Interviewer: The target is the trifunctional nucleotide phosphoesterase protein YfkN from Photobacterium damselae, possibly just one domain of it. The site is mostly loops, with a helix face and a little strand.

The target sequence is: MGLDGMALGNHEFDLSNKKLNQFINSVNFPILAANVDVSQDLDLKDQKNLHPFRVFAFDGNKKTVVTDLNHLPKDKNLVAVFGLALDDMPNIAPHTGKVKFDNMVKSAQATVDYLQSKGVDNIIALTHIGNSVDLNLASKVNGIDLIVGGH

The starting nanobody is: QVQLQESGGGLVQPGGSLRLSCAASGFTGSGYNMGWFRQAPGKEREFVAASISYLGRTNYADSVKGRFTISTDNAKNTVYLQMNSLNSGDTAVYYCAATDLPDTPLREPEDFDYWGQGTQVTVSS

Predicted starting complex, target first:
Amino acid sequence: MGLDGMALGNHEFDLSNKKLNQFINSVNFPILAANVDVSQDLDLKDQKNLHPFRVFAFDGNKKTVVTDLNHLPKDKNLVAVFGLALDDMPNIAPHTGKVKFDNMVKSAQATVDYLQSKGVDNIIALTHIGNSVDLNLASKVNGIDLIVGGH
Amino acid sequence: QVQLQESGGGLVQPGGSLRLSCAASGFTGSGYNMGWFRQAPGKEREFVAASISYLGRTNYADSVKGRFTISTDNAKNTVYLQMNSLNSGDTAVYYCAATDLPDTPLREPEDFDYWGQGTQVTVSS
């Protein structure tokens, strides 16, 4: 698959937010989490490789990151990828600190609606969660073309 | 092209209130991601507040938390900053900023692509 990105699973919160921050800095792919708000967490609030979504433009086998949604490239296949973490994360992981996890369905629908309003209609959700959560997401959110999850 | 126009600045007594507005035009679609920064004389531009409006998410600098409220009116393409309990440390030029591709969190000037010209807020006795 020509798409790069990783969603946050519960194991990313097993140690500490300082260690998580170090991990996110160390990878060469984006961490995608539309429903994760790190703004109140002292270890994660300045993280620059944590994004709600990424938009890619494909021209055959060539992939580029779209950096301006007001001037979408013409003649290219556009795909948006967004990530979701479990909104129950504080109950299942030991070290979430002051990270806030918003409702998955609400955040997913809001993200899809935003992307579609900008003219991006091919939308992939990344999860690390499980079949029952993925099926619930698919049944309740309109406009996701593909869910890529942990099976 | 994207344009941002601030308004609502002025002179206010300590303890008073002001409401700043920032009208945006030239964005594709609806909803956009806005922030407020301020710059006092001789100081660097500092973060005040930001909104990722399509996610319903806000964040605030510690120095203004509980006193300032950012809000949006997507129908008017306008973001507001309600400033209460103003003190002399709030005296600055306030700048509106915007981006279509929000990083999380939106707290640094480089997180924003578009900037207004600024509006002066002066708190004096």

How should we read the results?

Designer: All structures and binding outcomes here are computed, not measured. Each step is compared with the parent sequence, the best design so far. Numbering runs sequentially along each chain, without an antibody scheme.

Interviewer: What does E108S/Y114T do in CDR3?

Designer: It gives a predicted gain and becomes the parent sequence. Binder Glu108 only grazes target Lys48, whereas serine hydrogen-bonds to it. Binder position 114 gives up faint contact with target Asp68 and Asn70. The new bond may help, but neither change is tested alone.

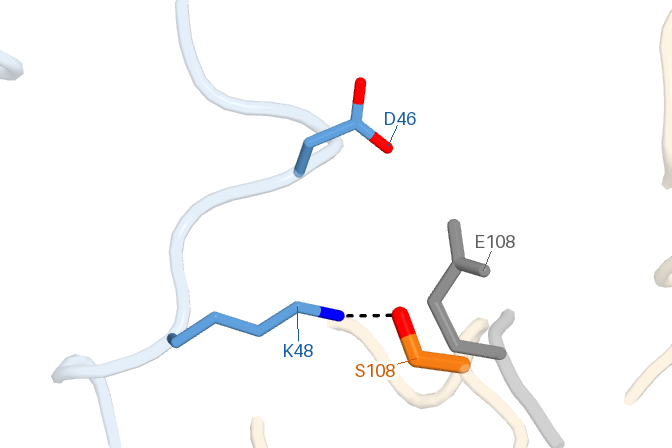
E108S is shown near target Asp46 and Lys48, with the old side chain gray, the new one orange and target residues blue. Each close-up shows one of several predicted models, with close polar atoms joined by dashes; the text counts only contacts that most of the models share.

Interviewer: And T28Y/Y54N?

Designer: It is predicted to bind far worse. In the parent sequence, CDR1 Thr28 makes backbone hydrogen bonds to target Asn70 and Lys118, while CDR2 Tyr54 lies against target Ala110, Thr111 and Tyr114. The variant cannot be placed reliably, so it is only an inference that small, polar asparagine covers that helix poorly.

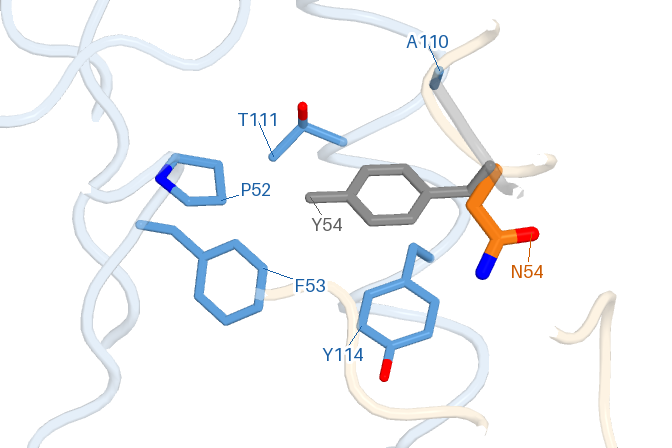
Y54N is shown with target Pro52, Phe53, Ala110, Thr111 and Tyr114.

Interviewer: How does R57S/P109A fare?

Designer: It is a poorer predicted binder. CDR2 Arg57 hydrogen-bonds to the backbone of target Ala34 and Val36, rests on Asp37 and forms a salt bridge with Asp102. Short, neutral serine keeps none of this. Binder position 109 has no lasting contact either way, so losing arginine is the likelier cause.

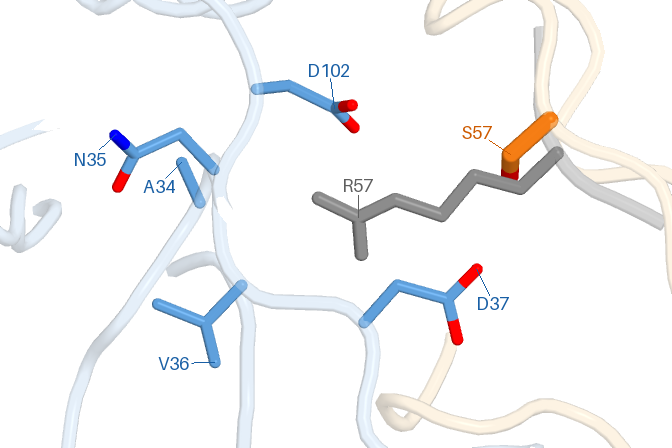
R57S is shown with target Ala34, Val36, Asp37 and Asp102.

Interviewer: What about R57T/T104Y?

Designer: That is a predicted loss. CDR3 Tyr104 keeps threonine's backbone bond to target Leu50, bonds to the Ala34 backbone and spreads over Val36, Asp37, Leu50 and Pro52. Binder Thr57, however, hardly reaches target Asp37 and Asp102. The added packing apparently cannot replace arginine's charge and hydrogen bonds.

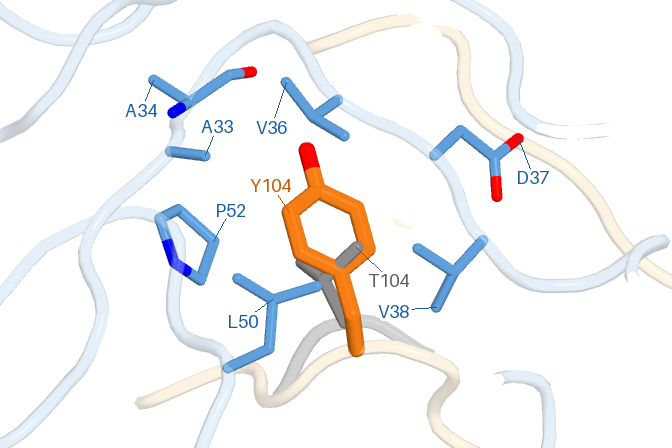
T104Y is shown with target Ala34, Val36, Asp37, Leu50 and Pro52.

Interviewer: What comes of G31L/D111S?

Designer: The pair is predicted to bind worse. CDR1 position 31 stays marginal, while CDR3 position 111 loses its salt bridge to target Lys48. Some contacts appear elsewhere, but binder Asn33 and Asp100 lose their bonds to target Tyr114, and binder Leu101 leaves target Phe53. Replacing flexible glycine may disturb the loops, though either change could contribute.

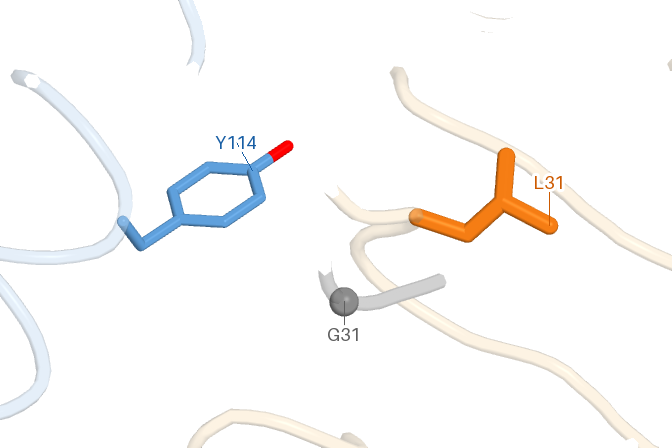
G31L is shown beside target Tyr114.

Interviewer: And T28N/D100F?

Designer: This too is a poorer predicted binder. CDR3 Asp100 hydrogen-bonds to target Leu69, Asn70 and Tyr114, despite the like charge of nearby Asp68. Phenylalanine, with no polar side-chain atoms, merely leans on Asn70. Binder Asn28 keeps the backbone bond to target Lys118 but loses that to Asn70, so both changes thin the same polar network.

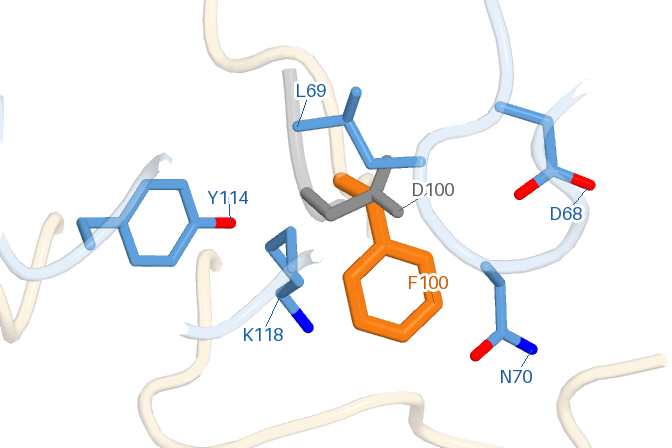
D100F is shown with target Asp68, Leu69, Asn70, Tyr114 and Lys118.

Interviewer: Where does S30T/N59I land?

Designer: Predicted binding is about the same, and the parent sequence stays. CDR1 Thr30 keeps the backbone bond to target Ser117 and adds some packing there. CDR2 Ile59 sits against target Ser39, as asparagine does. Both positions seem tolerant of these replacements.

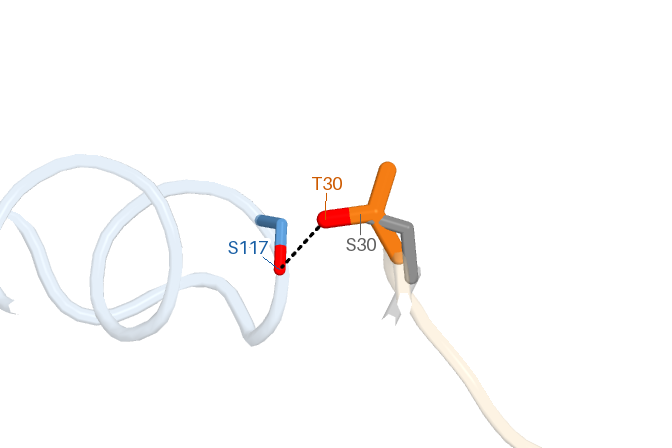
S30T is shown beside target Ser117.

Interviewer: What happens with Y54F/T104S/T114Y?

Designer: The result is a better predicted binder, and all three changes carry forward. Binder Phe54 stays on target Thr111 and Tyr114 and trades Ala110 for Phe53, a plausible setting for a nonpolar ring. The restored binder Tyr114 hydrogen-bonds to target Asp68, where threonine has no steady contact. Binder Ser104 loses the backbone bond to target Leu50. No single change can claim the credit.

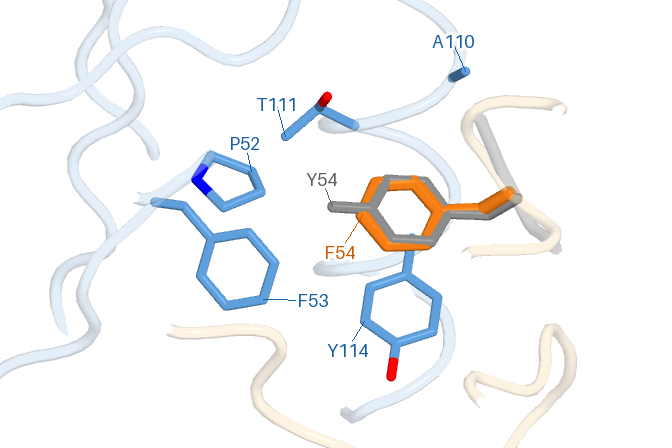
Y54F is shown with target Pro52, Phe53, Ala110, Thr111 and Tyr114.

Interviewer: How about F27H/P102L?

Designer: It brings a large predicted loss. CDR3 Leu102 contacts target Phe53 just as proline does, and CDR1 position 27 remains peripheral. Neighboring binder Thr28, though, loses its bonds to target Asn70 and Lys118. Perhaps binder Phe27 supports the shape of CDR1, or rigid Pro102 that of CDR3.

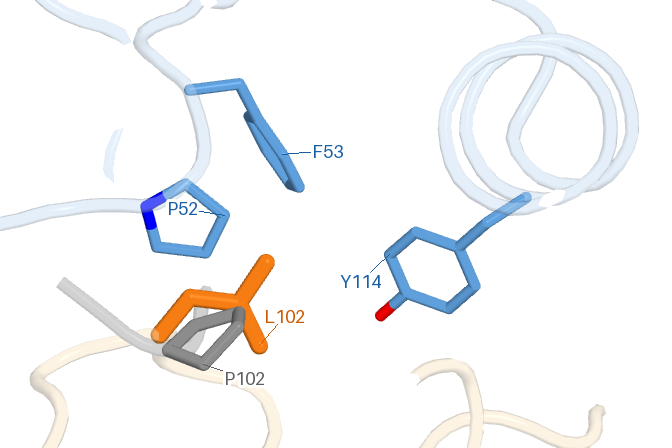
P102L is shown with target Pro52, Phe53 and Tyr114.

Interviewer: And F54I/L55T/S104G?

Designer: That variant is predicted to bind far worse. Binder Ile54 still meets target Phe53 and Tyr114 but exchanges Thr111 for Ala110. Binder Thr55 loses leucine's packing against target Pro52, and binder position 104 stays in light contact. Binder Arg57 gains a salt bridge to target Asp37 but loses its bonds to the target backbone. Smaller, beta-branched side chains may seat CDR2 less well.

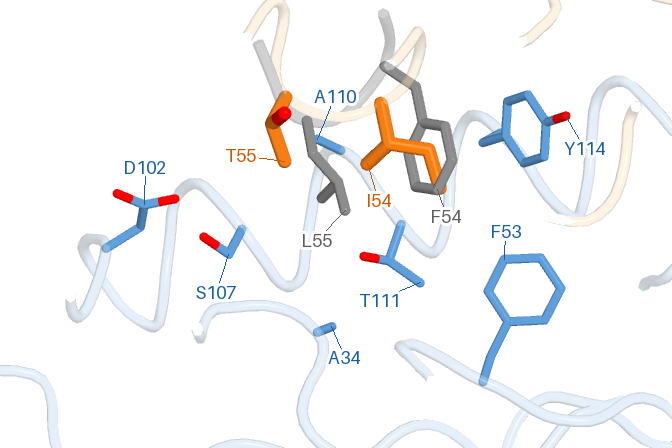
F54I/L55T is shown with target Ala34, Phe53, Asp102, Ala110, Thr111 and Tyr114.

Interviewer: What does G26M/P102F give?

Designer: A much poorer predicted binder. Binder Phe102 keeps target Phe53 and adds Leu69, while CDR1 Met26 loses glycine's faint contact with target Asn70. Again binder Thr28 loses its bonds to target Asn70 and Lys118. Both steps that replace Pro102 also alter CDR1, so either loop could be responsible.

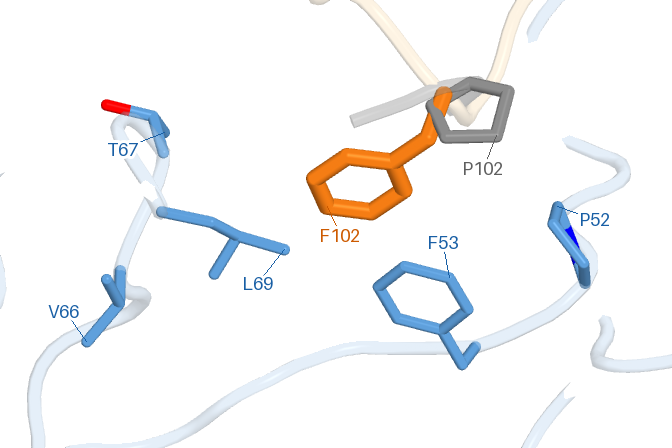
P102F is shown with target Pro52, Phe53, Val66, Thr67 and Leu69.

Interviewer: What about L101M/S108R?

Designer: Predicted binding is essentially level, so neither change is kept. CDR3 Met101 covers target Phe53, Thr67 and Leu69 like leucine, as suits a similarly sized hydrophobic residue. Binder Arg108 swaps serine's hydrogen bond to target Lys48 for packing beside that like charge. Elsewhere, a salt bridge from binder Asp103 to target Arg54 may offset one lost between binder Glu110 and target Lys48.

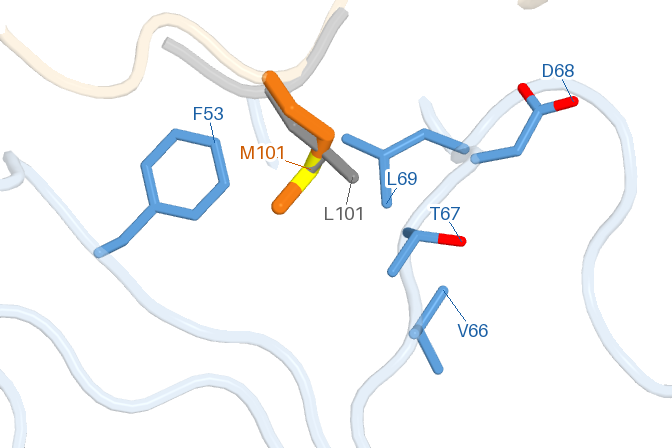
L101M is shown with target Phe53, Thr67 and Leu69.

Interviewer: And P105G/S108E?

Designer: It is predicted to bind about equally well, and the parent sequence stands. CDR3 Gly105 gives up proline's packing on target Val38, and binder Glu108 only brushes target Lys48. New bonds from binder Ser104 to the backbone of target Gln47 and Leu50 may compensate. Serine's bond at 108 therefore looks dispensable.

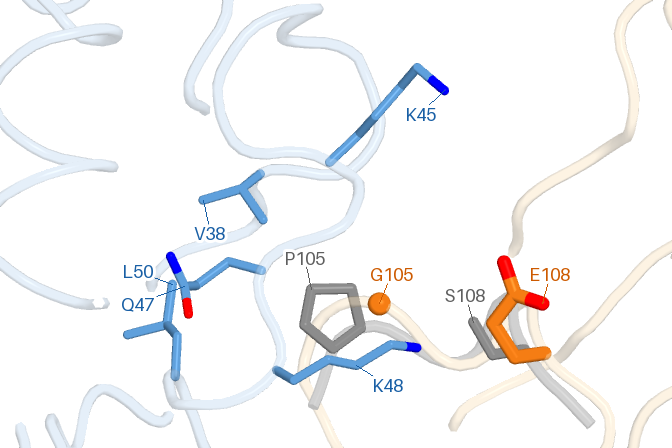
P105G/S108E is shown with target Val38, Lys45, Gln47, Lys48 and Leu50.

Interviewer: How does R57L/L101E/Y114R turn out?

Designer: As a large predicted loss. No trustworthy bound structure emerges, so the reasons are inferred from the parent sequence. Leucine cannot reproduce the polar contacts of binder Arg57, glutamate brings charge to the patch around target Phe53 and Leu69, and arginine replaces the tyrosine bonded to target Asp68.

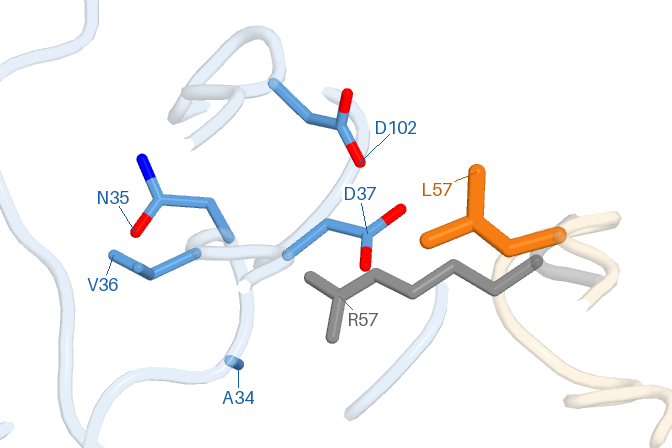
R57L, with the variant laid onto the earlier design's pose, is shown with target Ala34, Val36, Asp37 and Asp102.

Interviewer: What does S30L/D100R do?

Designer: It is predicted to bind worse. Binder Leu30 keeps the backbone bond to target Ser117 and adds packing there and on Tyr114. Binder Arg100 lies against target Asp68, seemingly a good charge match, but forfeits aspartate's bonds to target Asn70 and Tyr114 and its salt bridge to Lys118. That network probably matters more than relieving the repulsion.

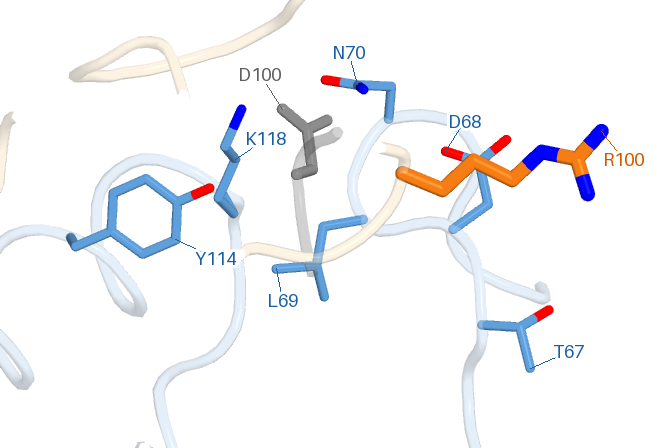
D100R is shown with target Asp68, Leu69, Asn70, Tyr114 and Lys118.

Interviewer: And D111N/Y114W?

Designer: It is predicted to bind better, and both changes are kept. Their own contacts do not explain it: binder Asn111 loses the salt bridge to target Lys48, and binder Trp114 loses the hydrogen bond to target Asp68. Binder Ser104 does gain bonding and packing with target Leu50, and binder Pro105 meets target Gln47, so CDR3 may settle more favorably.

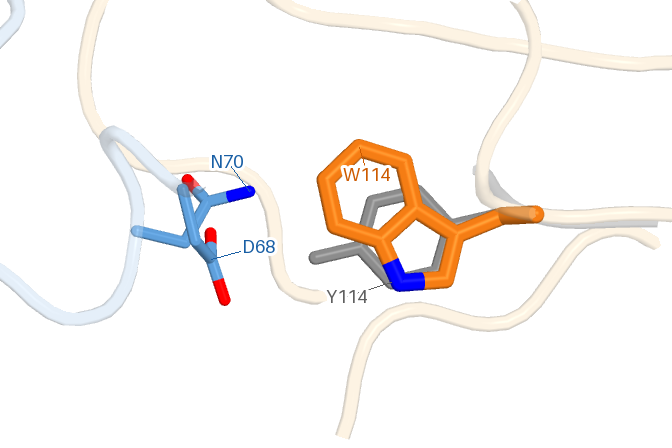
Y114W is shown with target Asp68 and Asn70.

Interviewer: Which design is best overall?

Designer: That one, carrying Y54F/T104S/E108S/D111N/Y114W. It is a far better predicted binder than the start, with a confidently modelled interface.

Its sequence is: QVQLQESGGGLVQPGGSLRLSCAASGFTGSGYNMGWFRQAPGKEREFVAASISFLGRTNYADSVKGRFTISTDNAKNTVYLQMNSLNSGDTAVYYCAATDLPDSPLRSPENFDWWGQGTQVTVSS

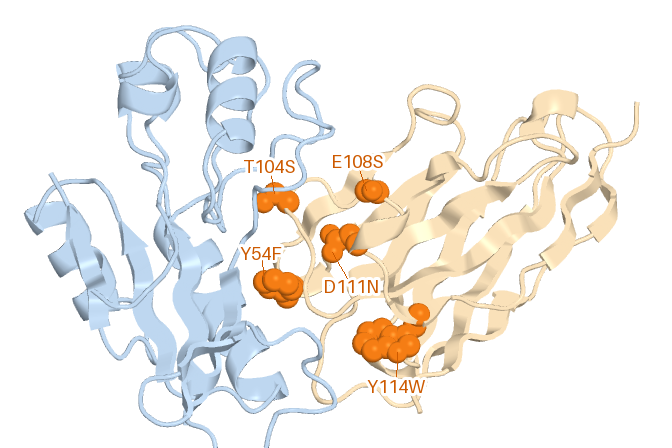
The final complex is shown with the target pale blue, the binder pale orange and side chains that differ from the start as orange spheres.

Interviewer: What does this target want from a binder?

Designer: Every step combines changes, so the lessons are inferences. In CDR2, the predictions favor an aromatic ring at 54 against target Phe53 and the helix, leucine at 55 on target Pro52, and arginine at 57 reaching target Asp102 and the nearby backbone. In CDR3, they favor aspartate at 100 for hydrogen bonds around target Asn70, leucine or methionine at 101, and proline at 102. They also favor keeping binder Gly26, Phe27 and Gly31, with Thr28 bonded to target Asn70 and Lys118.

Binder positions 30, 59, 105 and 108 appear more forgiving, and Asn111 with Trp114 is favored as a pair. The predictions argue against shortening Arg57, putting charge at 101, or trading the polar networks at 28, 57 and 100 for extra bulk.